Researcher: The target is the flagellar secretion chaperone FliS from Bacillota.

Target sequence: MRGNPYQQYKNTQIQTASQERLLIMLYEGAIKFTNQGKLAFEEEKYDNANELIKRAQDIVNELMISLDFNSGEVAGNLFALYEYIYHQLVQANIKKDTSILDEVTGLLTSLKETWVQALTSTKMQSKGEMGV

Starting minibinder: MEEFLEEVRESGDDESYRRIRGAYLAYLIIKQFIEKVAESSDDDEETEAIIKALEKRLAEQGKKLAELIEEYRRKKAEEQQ

The two are predicted to dock like this:
């Protein structure tokens, strides 16, 4: 009757930690590429900047695709915010406007740190397969 | 806030609308995380510390949101002069 509850517990924690780690890595990657794009704009390396910002756009798209809308109203708000961030990344490329990139990194950093703080909670870890 | 955002949208100032809505969405998300953490646990010290950290984030985001709203309202007041 007692299957392997310890192994099941470890597997759940490992699976949850992997999903949490992937989410945080996506945020960190988007922030990194946005900052690198900003530096490239400041150096007037516009083709390089555009490529780096498009990499950030790809990550934001991955964040949107990964949402589970059955997880409640927060997924809808996250999707709408990701849409805004994506839009701003496109606008920064068109306008060559680094102040837009600063807004984007501010929003992404705030989201990342909110997730980090919330994910230390045992309750959030047990729901790690919610649509992020 | 939703009524105010509708007012901004109807004003035709798309840039203000998008900026204010983005800041408001970030505020709502933090608030929703606080609610989820508070609902999920017996009252313990670790949970209280997490909620306090999130409440600090909520206040910081609220200040950013208020600054954007005030900027829009000043812009509208000048247009009415």
């Amino acid at each position: 009757m007692r299957g392997n509850p310890y192994q099941q517990y470890k597997n759940t924690q490992i699976q949850t930690a992997s999903q949490e780690r992937l989410l945080i890595m996506l945020y960190e990657g988007a922030i990194k590429f946005t900052n690198q794009g900003k530096l490239a704009f400041e150096e007037e390396k516009y083709d390089n900047a555009n490529e780096l910002i498009k990499r950030a756009q790809d990550i934001v798209n991955e964040l949107m695709i990964s949402l589970d809308f059955n997880s409640g109203e927060v997924a809808g708000n996250l999707f709408a915010l990701y849409e805004y961030i994506y839009h701003q990344l496109v606008q920064a490329n068109i306008k060559k406007d680094t102040s837009i990139l600063d807004e984007v990194t501010g929003l992404l950093t705030s989201l990342k740190e909110t997730w980090v703080q919330a994910l230390t909670s045992t309750k959030m870890q047990s729901k790690g397969e919610m649509g992020v | 806030m939703e009524e105010f955002l509708e007012e901004v949208r109807e004003s035709g100032d798309d840039e203000s609308y998008r900026r204010i809505r983005g800041a408001y969405l970030a505020y709502l998300i933090i608030k929703q995380f606080i609610e989820k953490v508070a609902e999920s646990s017996d009252d313990d010290e670790e949970t209280e510390a997490i909620i306090k950290a999130l409440e600090k984030r909520l206040a910081e985001q609220g200040k950013k949101l208020a600054e954007l709203i005030e900027e829009y309202r000043r812009k509208k007041a000048e247009e009415q002069q």

Modeller: All structures and outcomes here are computed rather than measured, with binding changes reflecting how a model rates each variant's interface.

Researcher: The first step is E10A+S41G. Neither Glu10 in the binder's first helix nor Ser41 in a loop keeps steady contact with FliS. What happens?

Modeller: The pair outperforms the start in silico and becomes the parent sequence. Ala10 makes no lasting contact and Gly41 only grazes target Lys123. Glycine may relax the loop, but neither substitution can be credited alone.

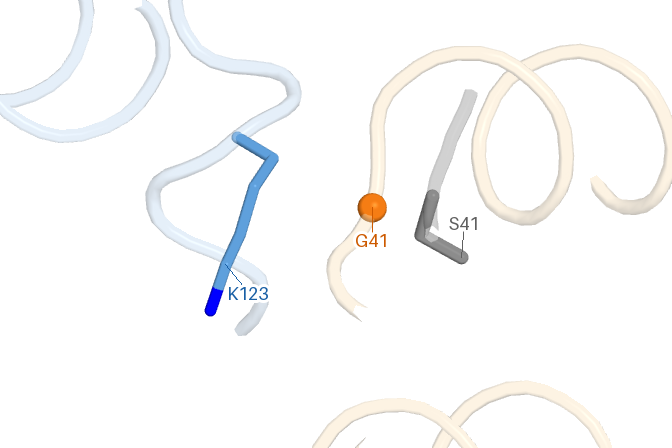
S41G beside target Lys123, with the old side chain gray, the new one orange and target residues blue. The close-ups each come from a single predicted structure, whose polar contacts are dashed; the text goes by what most predictions agree on, which may be fewer bonds.

Researcher: What about Q32R? In the binder's second helix, Gln32 rests on target Val74 and hydrogen-bonds to Asn77.

Modeller: It is predicted to bind far worse, with no reliable placement on FliS. The longer, charged arginine probably cannot reproduce the amide's fit.

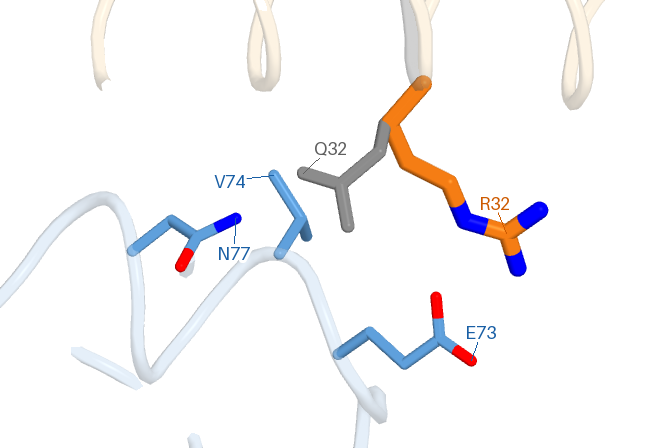
Q32R with target Glu73, Val74 and Asn77.

Researcher: And D42N+I50L? The binder's loop residue Asp42 forms a salt bridge with target Lys123, while Ile50 in its third helix meets target Ser121.

Modeller: That is computed to be strongly unfavorable. Asn42 loses the bridge and Leu50 shifts to target Gln117. Binder Leu54 leaves Gln117, though binder Arg57 gains a hydrogen bond to target Thr114. Either the lost charge or the repacking could be responsible.

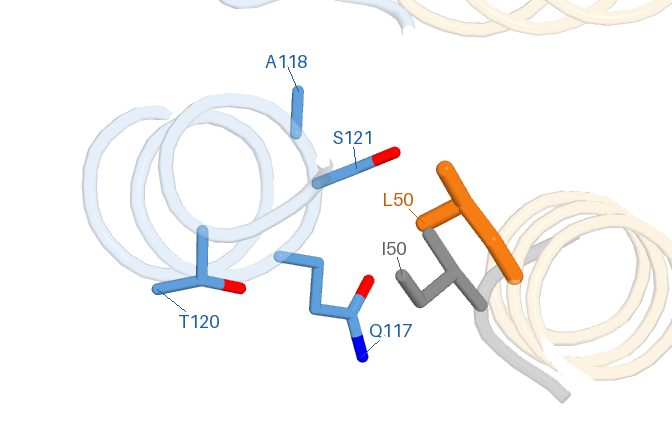
I50L with target Gln117, Ala118, Thr120 and Ser121.

Researcher: How does R21I fare? Arg21, in the binder's second helix, just brushes target Ala80.

Modeller: It underperforms badly in silico, and the docking becomes uncertain. So faint a contact does not explain this.

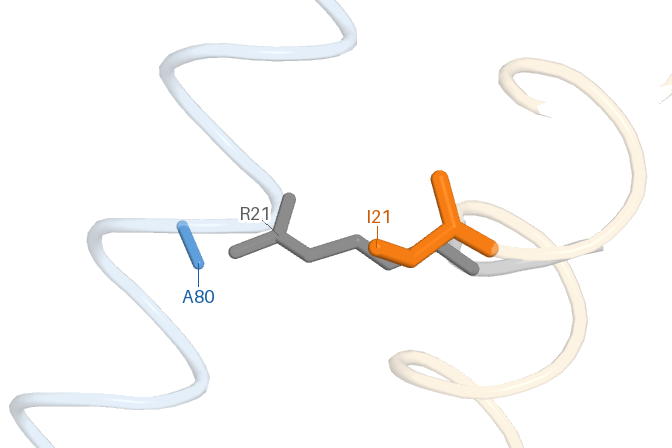
R21I beside target Ala80.

Researcher: Next is R19F+F33N, in the same helix. Arg19 skims target Tyr84 and Glu103, and Phe33 lies against target Val74, Thr114, Trp115, Ala118 and Met130.

Modeller: Predicted binding is much worse, without a dependable complex. A polar asparagine plausibly suits that largely nonpolar patch poorly, but removing the charge near Glu103 could also matter.

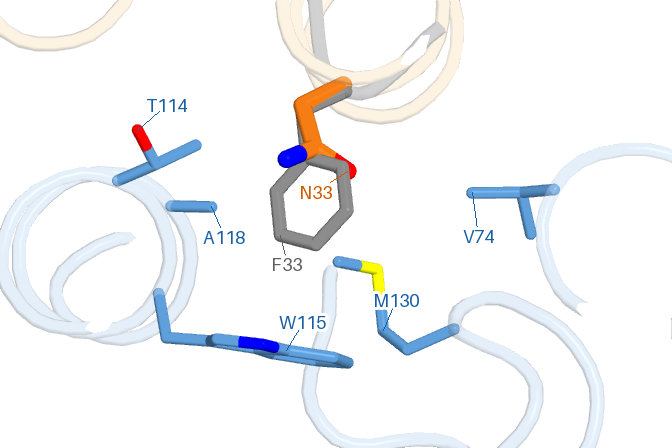
F33N laid onto the parent sequence's pose, with target Val74, Thr114, Trp115, Ala118 and Met130.

Researcher: What does F33V alone do at that patch?

Modeller: It is computed to be favorable and is carried forward. Val33 keeps target Thr114, Trp115 and Met130 while giving up Val74 and Ala118, and binder Ile29 now reaches Trp115. A smaller hydrophobic side chain may let the helix settle more snugly.

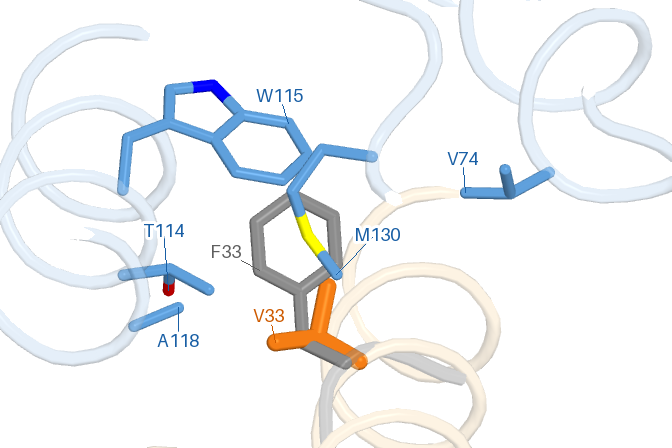
F33V with target Val74, Thr114, Trp115, Ala118 and Met130.

Researcher: And R19H, replacing the binder arginine that lightly touches target Tyr84 and Glu103?

Modeller: The variant is predicted to bind far worse, even though His19 hydrogen-bonds to Glu103. Histidine is shorter and mostly neutral, so a long cation may be preferred near that glutamate. The phenylalanine tried earlier also lacks the charge.

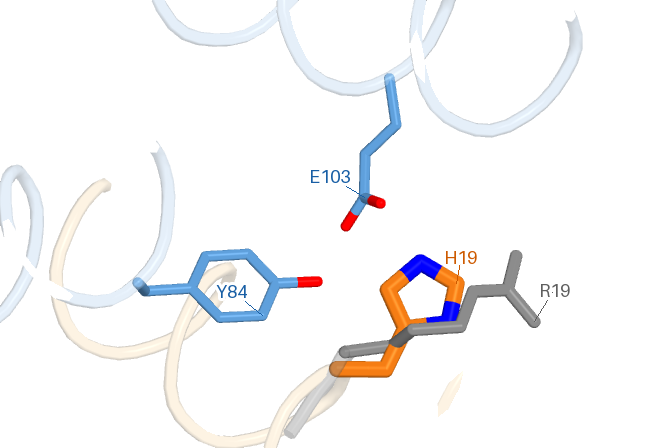
R19H with target Tyr84 and Glu103.

Researcher: What about its neighbor, with R18L? Binder Arg18 leans on target Tyr84 and His87.

Modeller: Predicted binding is essentially unchanged, so the parent sequence stays. Leu18 keeps Tyr84 but loses His87, suggesting that nonpolar contact with the tyrosine ring matters more than charge here.

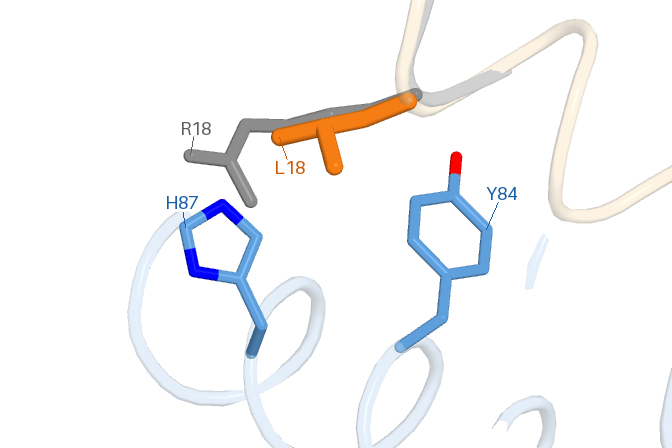
R18L with target Tyr84 and His87.

Researcher: In the binder's third helix, Leu54 sits against target Thr114 and Gln117. What does L54Y do?

Modeller: It underperforms by a wide margin in silico and leaves the binding mode unresolved. The rigid ring may be too large for the space against the target helix.

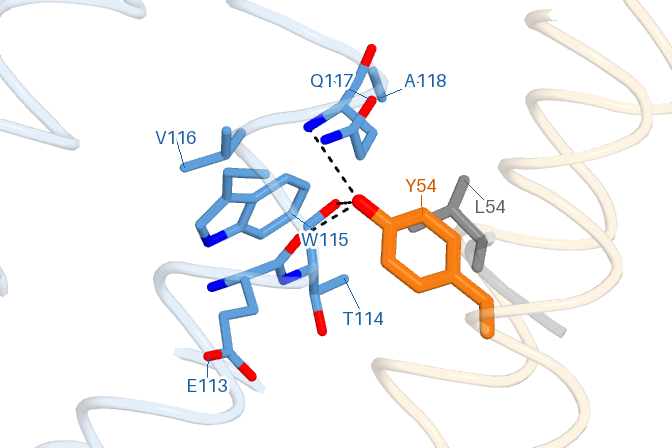
L54Y with target residues Glu113 through Ala118.

Researcher: Now take G22D+I50F. Gly22, in the binder's second helix, lies just within reach of target Leu81, Tyr84 and Leu107, and Ile50 still meets target Ser121.

Modeller: Together they are computed to be very unfavorable, with no trustworthy arrangement. Aspartate would bring charge toward a hydrophobic surface, and phenylalanine could crowd the target helix. Either might suffice.

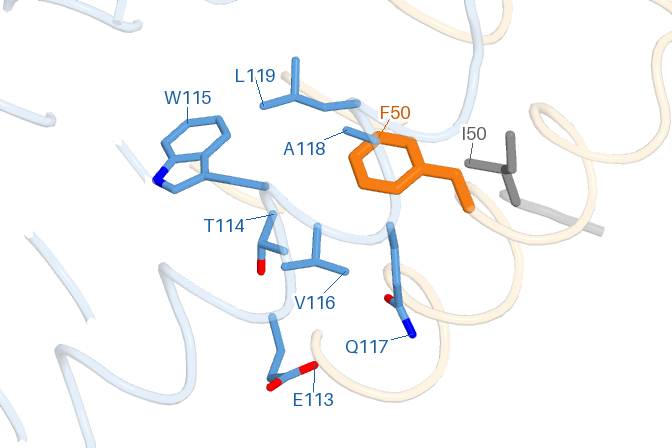
I50F laid onto the parent sequence's pose, with target residues Glu113 through Leu119.

Researcher: And I30M+A53L? The binder's Ile30 grazes target Ser110 and Thr114, and its Ala53 grazes target Gln117.

Modeller: The pair performs about like the parent sequence in silico and is not kept. Met30 settles against Ser110, while Leu53 remains marginal at Gln117. These positions seem peripheral enough to accept the new side chains.

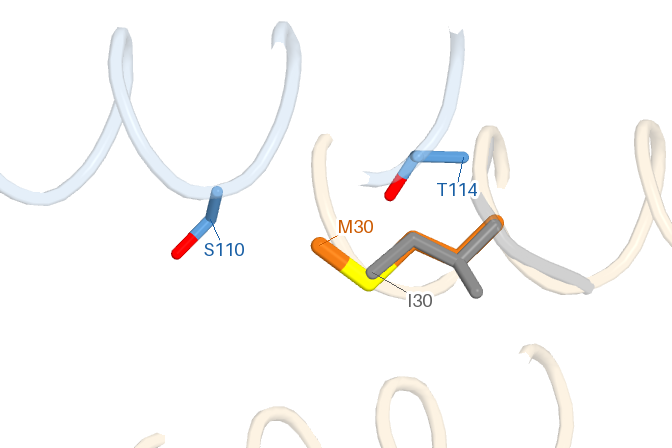
I30M with target Ser110 and Thr114.

Researcher: How about Q32I, replacing the glutamine that contacts target Val74 and Asn77?

Modeller: Binding is predicted to be far worse, and no clear docking emerges. Isoleucine could suit Val74, but its side chain cannot hydrogen-bond to Asn77. Taken with the arginine result, this suggests that glutamine's length and neutral amide both count.

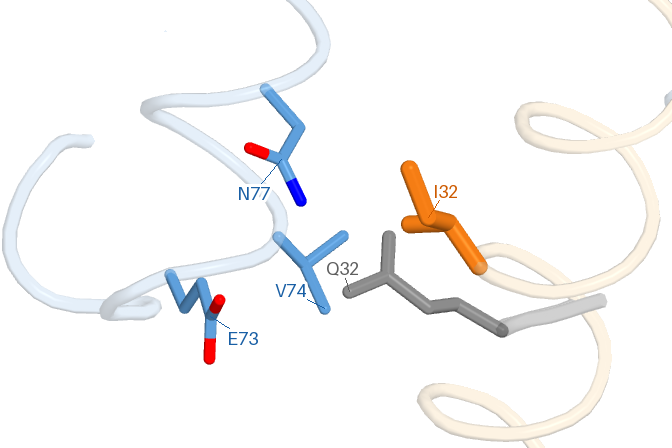
Q32I with target Glu73, Val74 and Asn77.

Researcher: Binder Ile29 nestles among target Val74, Asn77, Leu78, Leu81, Leu111 and Trp115. What happens with I29E?

Modeller: It is computed to be highly unfavorable, and the model cannot place the binder reliably. Burying a carboxylate in this hydrophobic pocket would likely cost its hydration with little in return.

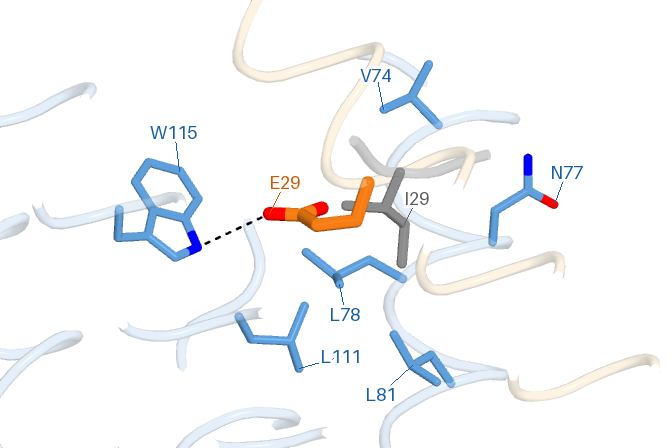
I29E with target Val74, Asn77, Leu78, Leu81, Leu111 and Trp115.

Researcher: And I50A, at the isoleucine resting on target Ser121?

Modeller: This outperforms the parent sequence in silico and replaces it. Ala50 only skims target Gln117 and Ser121, while binder Thr47 gains a hydrogen bond to Ser121. Less bulk may let the helices approach. That would fit the leucine and phenylalanine results, although both came with other substitutions.

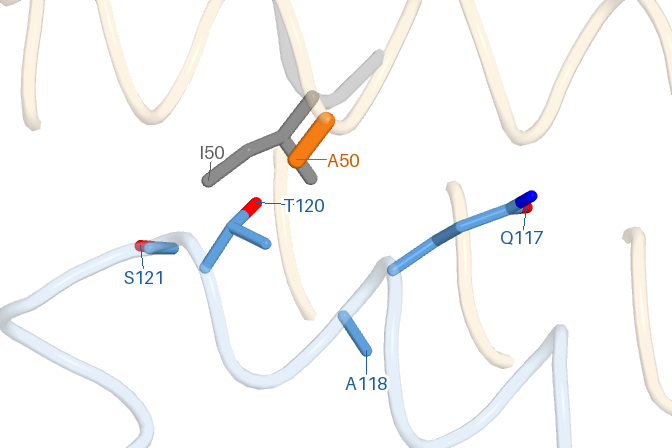
I50A with target Gln117, Ala118, Thr120 and Ser121.

Researcher: What about R18I+V33Q? Binder Arg18 contacts target Tyr84 and His87, and binder Val33 contacts target Thr114 and Trp115.

Modeller: The combination is predicted to bind much worse, with its placement in doubt. Leucine was tolerated at 18, so suspicion falls on polar Gln33, echoing the asparagine there. Still, beta-branched isoleucine suits helices less well than leucine and could contribute.

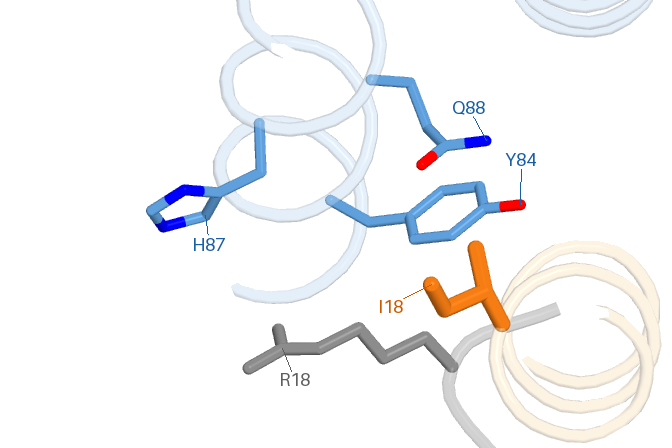
R18I with target Tyr84, His87 and Gln88.

Researcher: And A23H+A26L, in the binder's second helix? Ala23 has no persistent contact, while Ala26 just reaches target Leu81 and Leu107.

Modeller: The pair is computed to be favorable and is kept. His23 hydrogen-bonds to target Glu103 and rests on Leu107, Leu26 fits against target Leu81 and Leu111, and binder Arg19 gains a salt bridge to Glu103. Filling hydrophobic space and pairing with the glutamate may both help, though their shares are unknown.

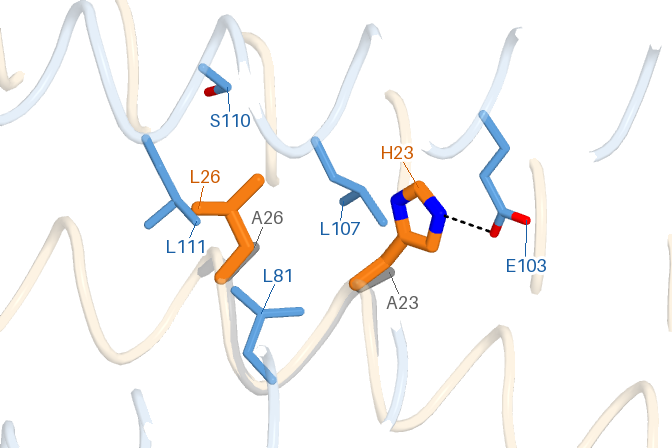
A23H+A26L with target Leu81, Glu103, Leu107, Ser110 and Leu111.

Researcher: Which design comes out best overall?

Modeller: The one carrying E10A+A23H+A26L+F33V+S41G+I50A. It is predicted to bind far better than the start, and its interface is modelled with confidence.

Final sequence: MEEFLEEVRASGDDESYRRIRGHYLLYLIIKQVIEKVAESGDDDEETEAAIKALEKRLAEQGKKLAELIEEYRRKKAEEQQ

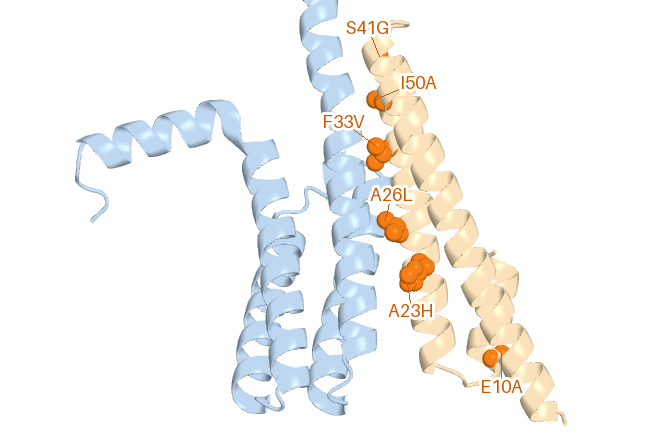
The final complex, with the target pale blue, the binder pale orange and side chains that differ from the start as orange spheres.

Researcher: What does this target want from a binder?

Modeller: The predictions favor a hydrophobic face on the binder's second helix. Leu25, Leu26 and Ile29 cover the surface around target Leu81, with Ile29 reaching Trp115, where compact Val33 joins it. Polar partners flank this face: binder Gln32 for target Asn77, and binder Arg19 and His23 for target Glu103. Binder position 18 can meet target Tyr84 with arginine or leucine.

On the third helix, they favor modest bulk. Small Ala50 accompanies Thr47's hydrogen bond to target Ser121, while Leu54 and Arg57 lie against target Thr114 and Gln117.

They argue against charge at binder position 29, an aromatic ring at 54 and the replacements tried for Arg19, Arg21 and Gln32. Polar residues at 33, acid at 22, bulk at 50 and loss of Asp42 also look risky, though that evidence comes mostly from paired substitutions.